# Mutational analysis of a minibinder against a HyaD/HybD family endopeptidase

The target was a HyaD/HybD family hydrogenase maturation endopeptidase from Gammaproteobacteria.

Target sequence: MPAEIDFLLGDTLDPYPAAEVLVLGLGNCLIEDEGVGVAAIEYLMHHYDFPDEVELLDGGTSGMGLLDDLRNREHVIVLDAVRTGHKPGELVVLKDAQVPAFFRSKVSPHQLALSDVLAVLTLTNEQPGKISVIGVEPVSLKTRVGLSSLVSRQLKPMVEEVILQLSDAGYIVTEKPETSQKQDYYPKQVGM

Starting binder sequence: MNKEFAKEVIRILLRYIKTGSPEEIPSLAKILLRVFQKLSEEMDDEEFEELVEEFKEEYEKIKQ

Co-folded model of the target and the binder:
């Protein structure tokens, strides 16, 4: 091992995350239904409190920069728009062996980047123990902020699926009380 | 260690470095070096040196 490589890596990050579960919202809020994953993560942050073992992250359209966020997680739950051949607006849940093939068969910049991140982590033996995808088939992809009405109706089902998966794993997630502030859909809190 | 998978991962990283913005390149280079560190721990010294030379020329072209 060249000493120059050791020096550069000696300043590196702790390889193990403090939170063993990552709930990751992906997508592009500027392209209507491509923002559904980010909208779902913002809804979760606004309406729920999570234990320290669960981290929520708005990943947006991040690419290879997600590598450190995904390293050595026990479970990564991905929220995203998906193109699986189901009806527009349909909720799609992918687990286990379905997940790698799905990412390789769909072509969007952030899905390809996520597949590449997972390949790097697999080589370094830092891949997540389990990956789940909770997605919605897009109906409309106009260049504007906001979701189509059909996809917007799937936000609560997406959120409920996240809560179900966390509950099945033994994590306690509690709903925040409604506040008199009448915030739209989010408090800008938890995990950033 | 699957050598062909390792080569494919290195090619992926080089592609990101080739097409990446100047702001992204330093972190991508660190990831590539971490990959090479892992490979040096798991491959024969001769095999690793051949791999390094093969991709070192490619990396230098990308930097220019």
């Amino acid at each position: 091992m060249p000493a120059e490589i050791d020096f550069l890596l000696g300043d590196t990050l702790d390889p193990y995350p403090a939170a063993e579960v990552l709930v990751l919202g992906l997508g592009n809020c500027l392209i209507e239904d491509e923002g559904v994953g980010v909208a779902a993560i913002e809804y979760l942050m606004h309406h729920y409190d999570f234990p320290d073992e669960v981290e929520l992250l708005d990943g947006g359209t991040s690419g290879m920069g997600l590598l450190d966020d995904l390293r050595n997680r026990e479970h990564v739950i991905v929220l995203d728009a998906v193109r699986t051949g189901h009806k527009p607006g349909e909720l799609v849940v992918l687990k286990d062996a379905q997940v790698p093939a799905f990412f390789r068969s769909k072509v969007s910049p952030h899905q390809l980047a996520l597949s590449d991140v997972l390949a790097v982590l697999t080589l370094t033996n830092e891949q997540p123990g389990k990956i789940s995808v909770i997605g919605v088939e897009p109906v409309s992809l106009k260049t504007r902020v906001g979701l189509s009405s059909l996809v917007s109706r799937q936000l609560k089902p997406m959120v409920e699926e996240v809560i179900l998966q966390l509950s099945d794993a033994g994590y306690i997630v509690t709903e925040k009380p409604e506040t008199s502030q009448k915030q739209d859909y989010y408090p800008k809190q938890v995990g950033m | 260690m699957n050598k062909e998978f390792a080569k494919e991962v290195i090619r992926i990283l080089l592609r990101y470095i080739k097409t990446g913005s100047p702001e992204e390149i330093p972190s991508l280079a660190k990831i590539l070096l971490r990959v090479f560190q892992k490979l040096s721990e798991e491959m024969d010294d001769e095999e690793f040196e051949e791999l390094v030379e093969e991709f070192k020329e490619e990396y230098e072209k990308i930097k220019q």

All structures were predicted, and every binding outcome was computed from them rather than measured.

## Mutant 1

F5->L/R15->M/K38->R was applied to the starting design, the first parent. On binder helix 1, F5 lay against target A119, T122 and L123, and R15 formed a salt bridge with target D116; on helix 2, K38 touched target T124. The combination was computed to be unfavorable. Although R38 added a hydrogen bond to the target T124 backbone, L5 no longer reached target A119 and M15 only grazed target D116. The lost packing and charge pairing probably outweighed the new bond.

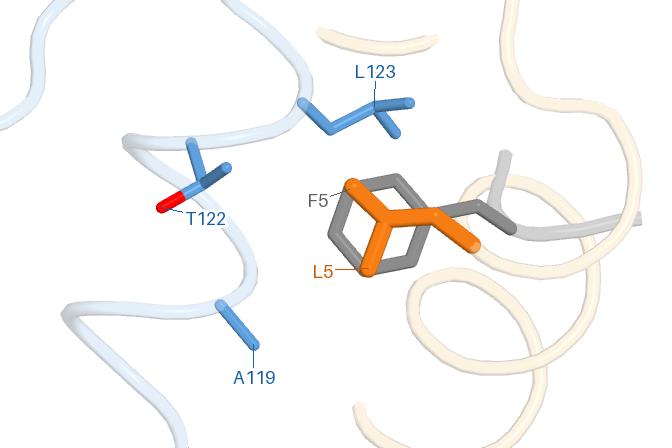
Binder F5->L beside target A119, T122 and L123, with the old side chain gray, the new one orange and target residues blue. In every panel, a dashed line is a polar contact in that particular model; only those that persist from model to model count as bonds in the text.

## Mutant 2

I12->L/Q37->M/L39->H altered binder I12, which touched target D116; Q37, which met target M1 and L9; and L39, which rested on target L123. The computed effect was strongly unfavorable, and the binder could not be placed reliably. A polar histidine may have suited the target leucine poorly, but the three effects were inseparable.

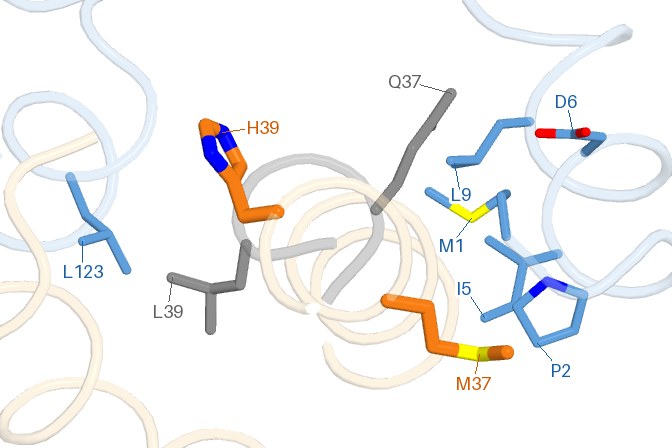
Binder Q37->M/L39->H, overlaid on the parent's pose, near target M1, I5, L9 and L123.

## Mutant 3

Before Y16->F/K30->V/R34->F, binder Y16 contacted target M64 and hydrogen-bonded to target D116, while K30 had no stable partner. Binder R34 paired with target E126 and lay against the like-charged target R71. This mutant was computed to be highly unfavorable and gave no dependable complex. Phenylalanine could supply neither the hydrogen bond nor the salt bridge, so either loss may have contributed.

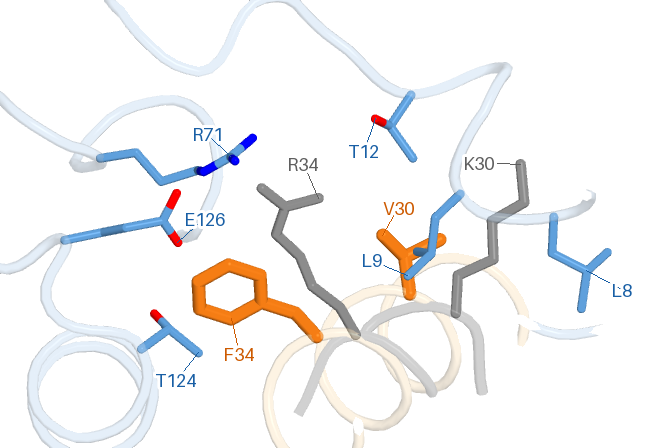
Binder K30->V/R34->F, superimposed on the parent's pose, with target L9, T12, R71 and E126.

## Mutant 4

I31->M/L39->M put two methionines into binder helix 2, where I31 had touched target L67 and L39 target L123. The pair was computed to be unfavorable. Both contacts survived and M31 also reached target V120, but binder V9 lost target A119 and binder L13 lost target M64. The longer side chains may have nudged helix 1 out of its seat.

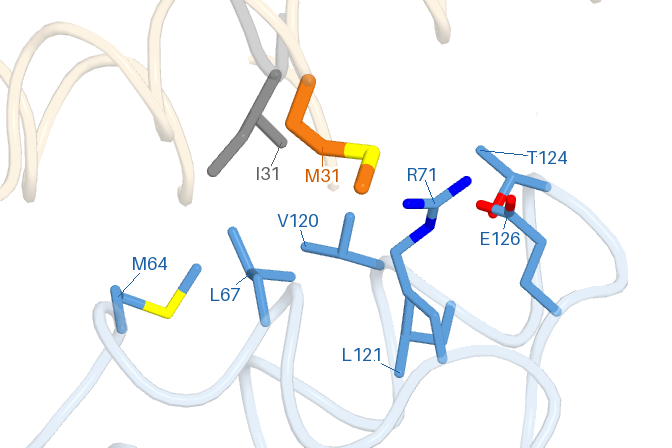
Binder I31->M among target M64, L67, R71 and V120.

## Mutant 5

F5->Q/I12->V changed the helix 1 residues that covered target A119, T122 and L123 (F5) and target D116 (I12). The prediction was strongly unfavorable, with no trustworthy binding geometry. Exchanging an aromatic ring for an amide while shortening the isoleucine plausibly removed too much nonpolar surface facing the target helix.

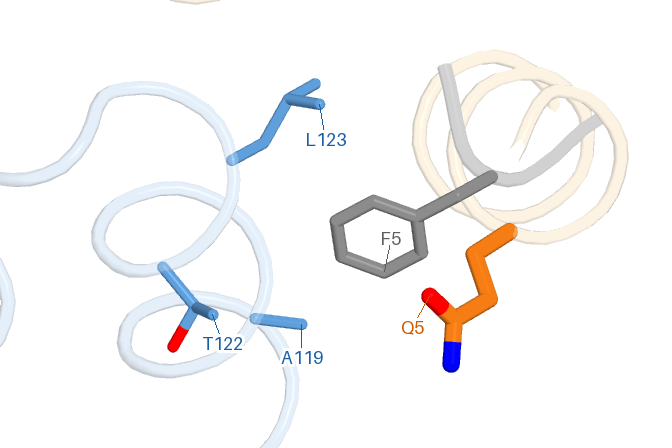
Binder F5->Q opposite target A119, T122 and L123.

## Mutant 6

L33->Y/S40->K/F48->Y involved binder L33, which touched target I5; S40, which brushed target M1; and F48 on helix 3, which made no consistent contact. The set was computed to be favorable and became the parent.

Y33 spanned target M1, I5 and L9, Y48 hydrogen-bonded to the target M1 backbone, and K40 had no stable partner. Binder A29, L32 and F36 also gained contacts with target L8, I5 and M1, respectively. Broader coverage of the target's largely nonpolar N-terminal loop probably explained the gain, although no single mutation could be credited.

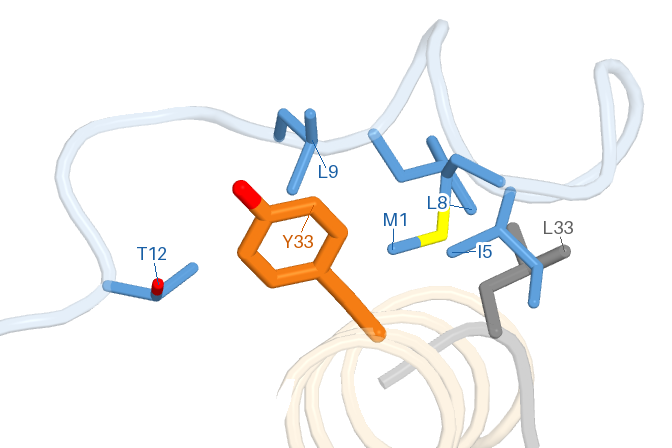
Binder L33->Y beside target M1, I5, L8, L9 and T12.

## Mutant 7

F5->A/Y16->Q/R34->H replaced three large binder residues. F5 covered target A119, T122 and L123, Y16 engaged target M64 and D116, and R34 now formed a salt bridge with target D68 beside target R71. The mutant was computed to be markedly unfavorable, and its placement was uncertain. Removing two aromatic rings and a positive charge likely weakened several anchors at once.

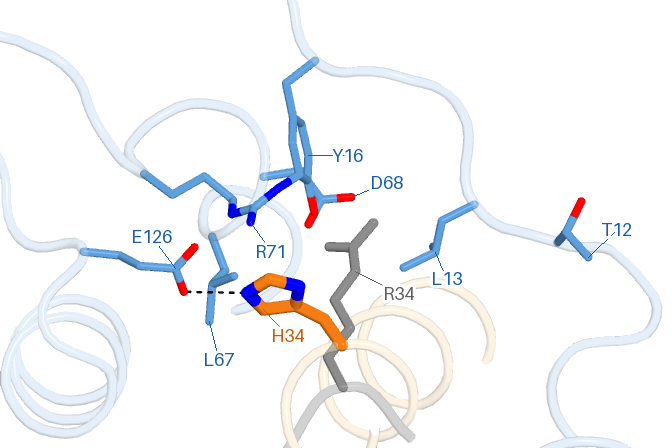
Binder R34->H near target L67, D68, R71 and E126.

## Mutant 8

L13->T/K38->E affected binder L13, which bridged target M64 and V120, and K38, which touched target T124. The computed outcome was strongly unfavorable, and no reliable complex emerged. Threonine was probably too small and polar for the hydrophobic patch, and glutamate may have been repelled by target E126.

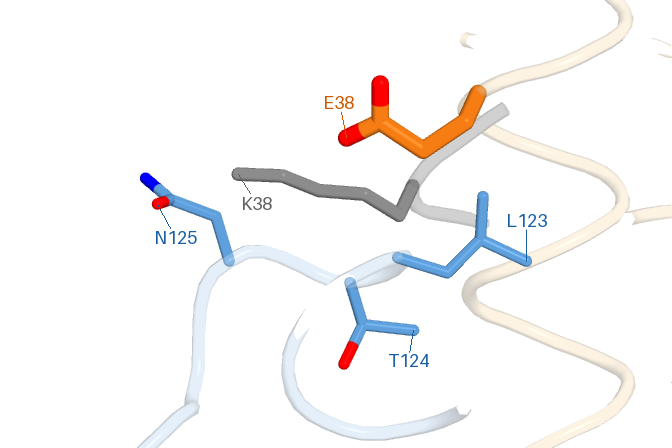
Binder K38->E next to target L123, T124 and N125.

## Mutant 9

In A6->V/Y59->F, the original binder residues contacted target L123 (A6, helix 1) and target E4 (Y59, helix 3). These modest substitutions were computed to be highly unfavorable. F59 kept its contact, but V6 scarcely reached target L123, binder L13 and I31 both lost target M64, and binder R34 no longer rested against target R71. The bulkier, branched valine may have shifted the binder away from the target helices.

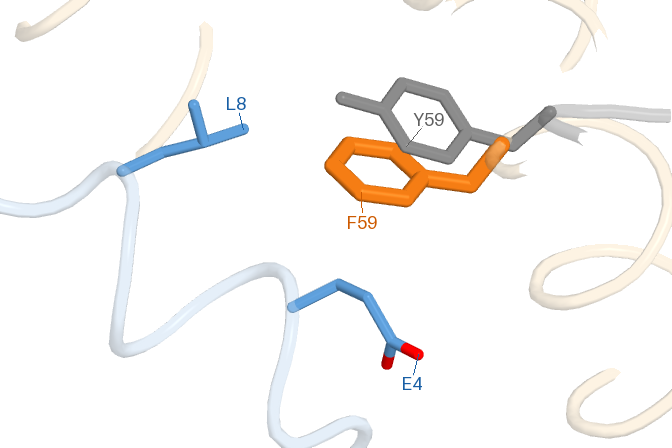
Binder Y59->F with target E4 and L8.

## Mutant 10

F36->L/Y48->E replaced binder F36, which lay against target M1, P2 and I5, and Y48, which hydrogen-bonded to the target M1 backbone. The pair was computed to be strongly unfavorable, leaving the binding mode unresolved. Losing both rings may have eroded the surface that received the target's N-terminal loop, or loosened the binder's own fold.

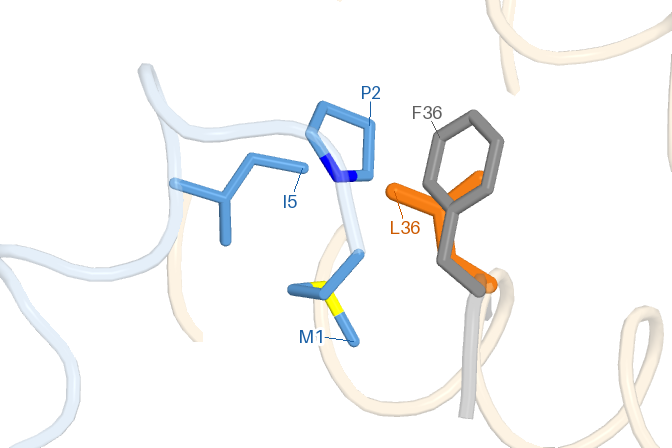
Binder F36->L, overlaid on the parent's pose, beside target M1, P2 and I5.

## Mutant 11

K30->W/K38->H exchanged two helix 2 lysines that touched target T12 and T124, respectively. The computed result was markedly unfavorable. W30 contacted target L9 and T12 through P15, hydrogen-bonding to target T12 and the target L13 backbone, while H38 kept target T124. Binder R34 even gained salt bridges with target D14 and E126. However, binder L13 and I31 lost target M64, and binder L39 lost target L123, suggesting that extra loop contacts could not compensate for poorer packing on the target helices.

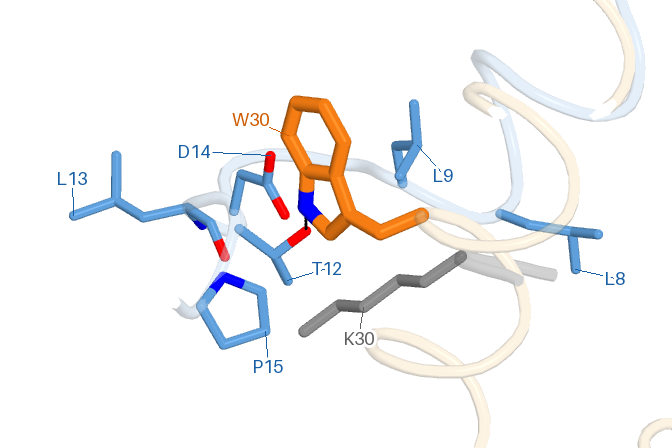
Binder K30->W against target L9, T12, L13, D14 and P15.

## Mutant 12

F5->W/K30->Q/K38->Q enlarged the binder ring facing target A119, T122 and L123 and neutralized the lysines on target T12 and T124. It was computed to be strongly unfavorable, and no credible arrangement was found. Tryptophan may have been too bulky for its site, though a cost from either glutamine could not be excluded here.

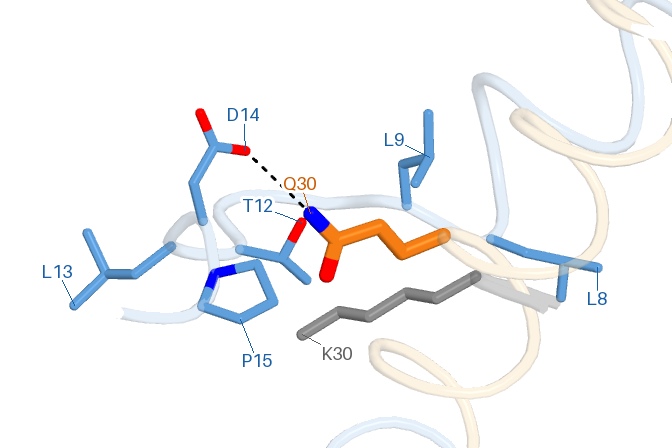
Binder K30->Q near target L9, T12, L13 and D14.

## Mutant 13

I12->L/L13->F/F55->M altered binder I12, which met target D116; L13, which met target M64 and V120; and F55 on helix 3, which met target P2 and I5. Although all three stayed hydrophobic, the prediction was highly unfavorable and gave no well-defined complex. Side-chain shape, in addition to hydrophobicity, apparently mattered at one or more of these sites.

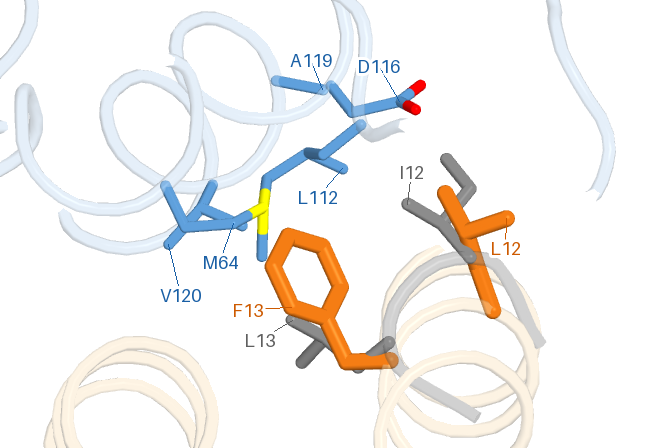
Binder I12->L/L13->F facing target M64, L112, D116, A119 and V120.

## Mutant 14

L13->Y/Y16->F changed two binder residues on target M64, of which L13 also touched target V120 and Y16 hydrogen-bonded to target D116. The mutant was computed to be strongly unfavorable and could not be positioned with confidence. Tyrosine may have crowded the nonpolar patch, while phenylalanine lacked the hydroxyl needed to bond with the aspartate.

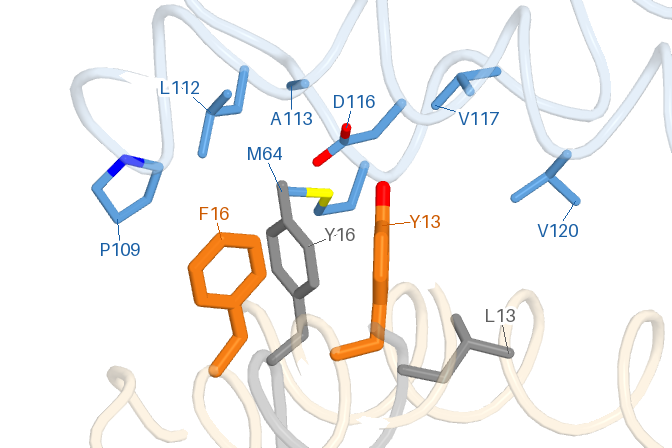
Binder L13->Y/Y16->F near target M64, A113, D116 and V120.

## Mutant 15

K7->R/S27->H changed one position each on binder helices 1 and 2, neither in stable contact with the target. The pair was computed to be favorable and was carried forward. R7 still had no steady partner, whereas H27 hydrogen-bonded to the target M64 backbone. Histidine's longer reach offered the likelier explanation, although it was not tested alone.

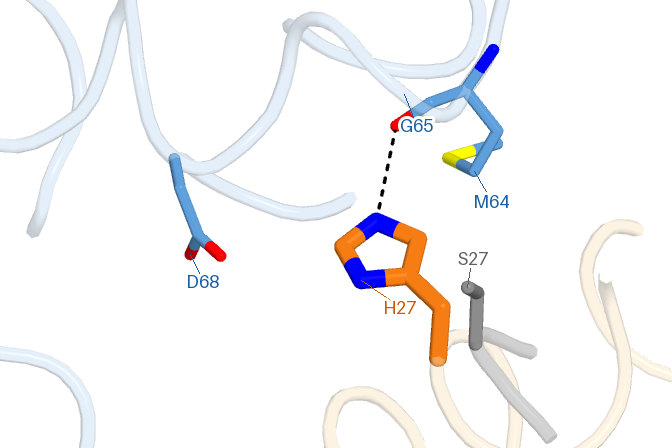
Binder S27->H beside target M64, G65 and D68.

## Mutant 16

K38->Q/L39->I replaced neighboring helix 2 residues that touched target T124 and L123, respectively. Computed to be favorable, this mutant became the parent. Q38 retained target T124, while I39 made no consistent contact. Binder H27 traded its bond to the target M64 backbone for one to target D68 and settled against target G65 and D68; binder I25 and A29 lost target L8. Contacts at the mutated sites did not explain the gain, which may have reflected a repositioning of helix 2.

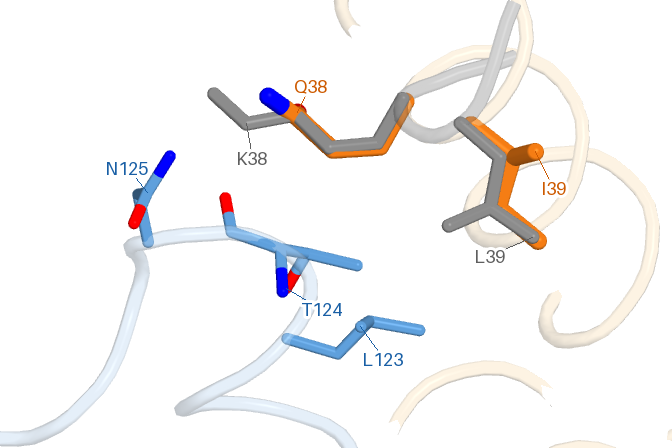
Binder K38->Q/L39->I alongside target L123, T124 and N125.

## Mutant 17

H27->T/K30->H replaced binder H27, which engaged target G65 and D68, and K30, which now lay along target D11, T12 and L13. The change was computed to be strongly unfavorable. T27 had no stable contact, and H30 touched only target L9. A few nonpolar contacts appeared elsewhere, but binder A6 lost target L123, and binder R34 lost target L13 and its bond to the target T124 backbone. Threonine was probably too short to reach target D68, and histidine may have fitted the acidic loop less well than lysine.

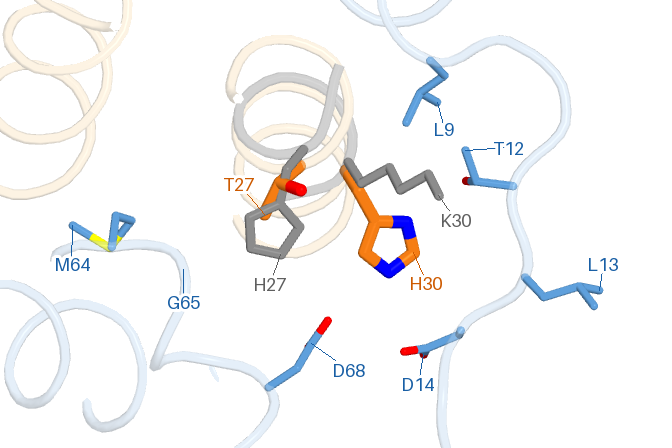
Binder H27->T/K30->H with target L9, T12, L13, G65 and D68.

## Final design and target preferences

Mutant 16 was the best design overall. It carried K7->R/S27->H/L33->Y/K38->Q/L39->I/S40->K/F48->Y and was computed to be far more favorable than the start, with a confidently predicted interface.

Final binder sequence: MNKEFAREVIRILLRYIKTGSPEEIPHLAKILYRVFQQIKEEMDDEEYEELVEEFKEEYEKIKQ

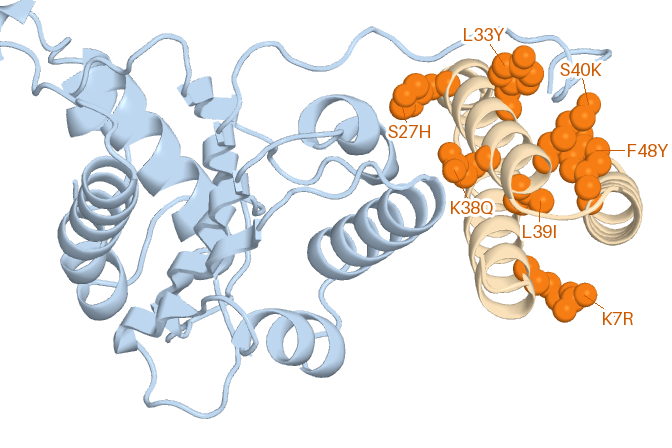
The final complex, with the target pale blue, the binder pale orange and side chains that differ from the start as orange spheres.

The predictions favored a closely fitted nonpolar face on binder helix 1: F5, a small A6, V9 and L13 over target A119, V120, L123 and M64. Beside it, binder I12, R15 and Y16 offered target D116 packing, a positive charge and a hydroxyl. On helix 2, they favored nonpolar L28 and I31 on target M64, a hydrogen-bonding H27 at target D68, and a positive R34 near target E126. Binder positions 38 and 39 accepted glutamine and isoleucine together.

The target's N-terminal loop was best matched by binder K30 and the aromatic Y33, F36, F55 and Y59. Its exact pairings were less certain because they shifted between models: in the final complex, Y33 lay on target L8, L9, G10 and T12, and Y48 no longer bonded to target M1.

Since mutations were always combined, preferences at single positions remained inferences. The predictions argued against reshaping the helix 1 face, removing the polar partners of target D116 and D68, or gaining contacts elsewhere at the expense of packing on target M64.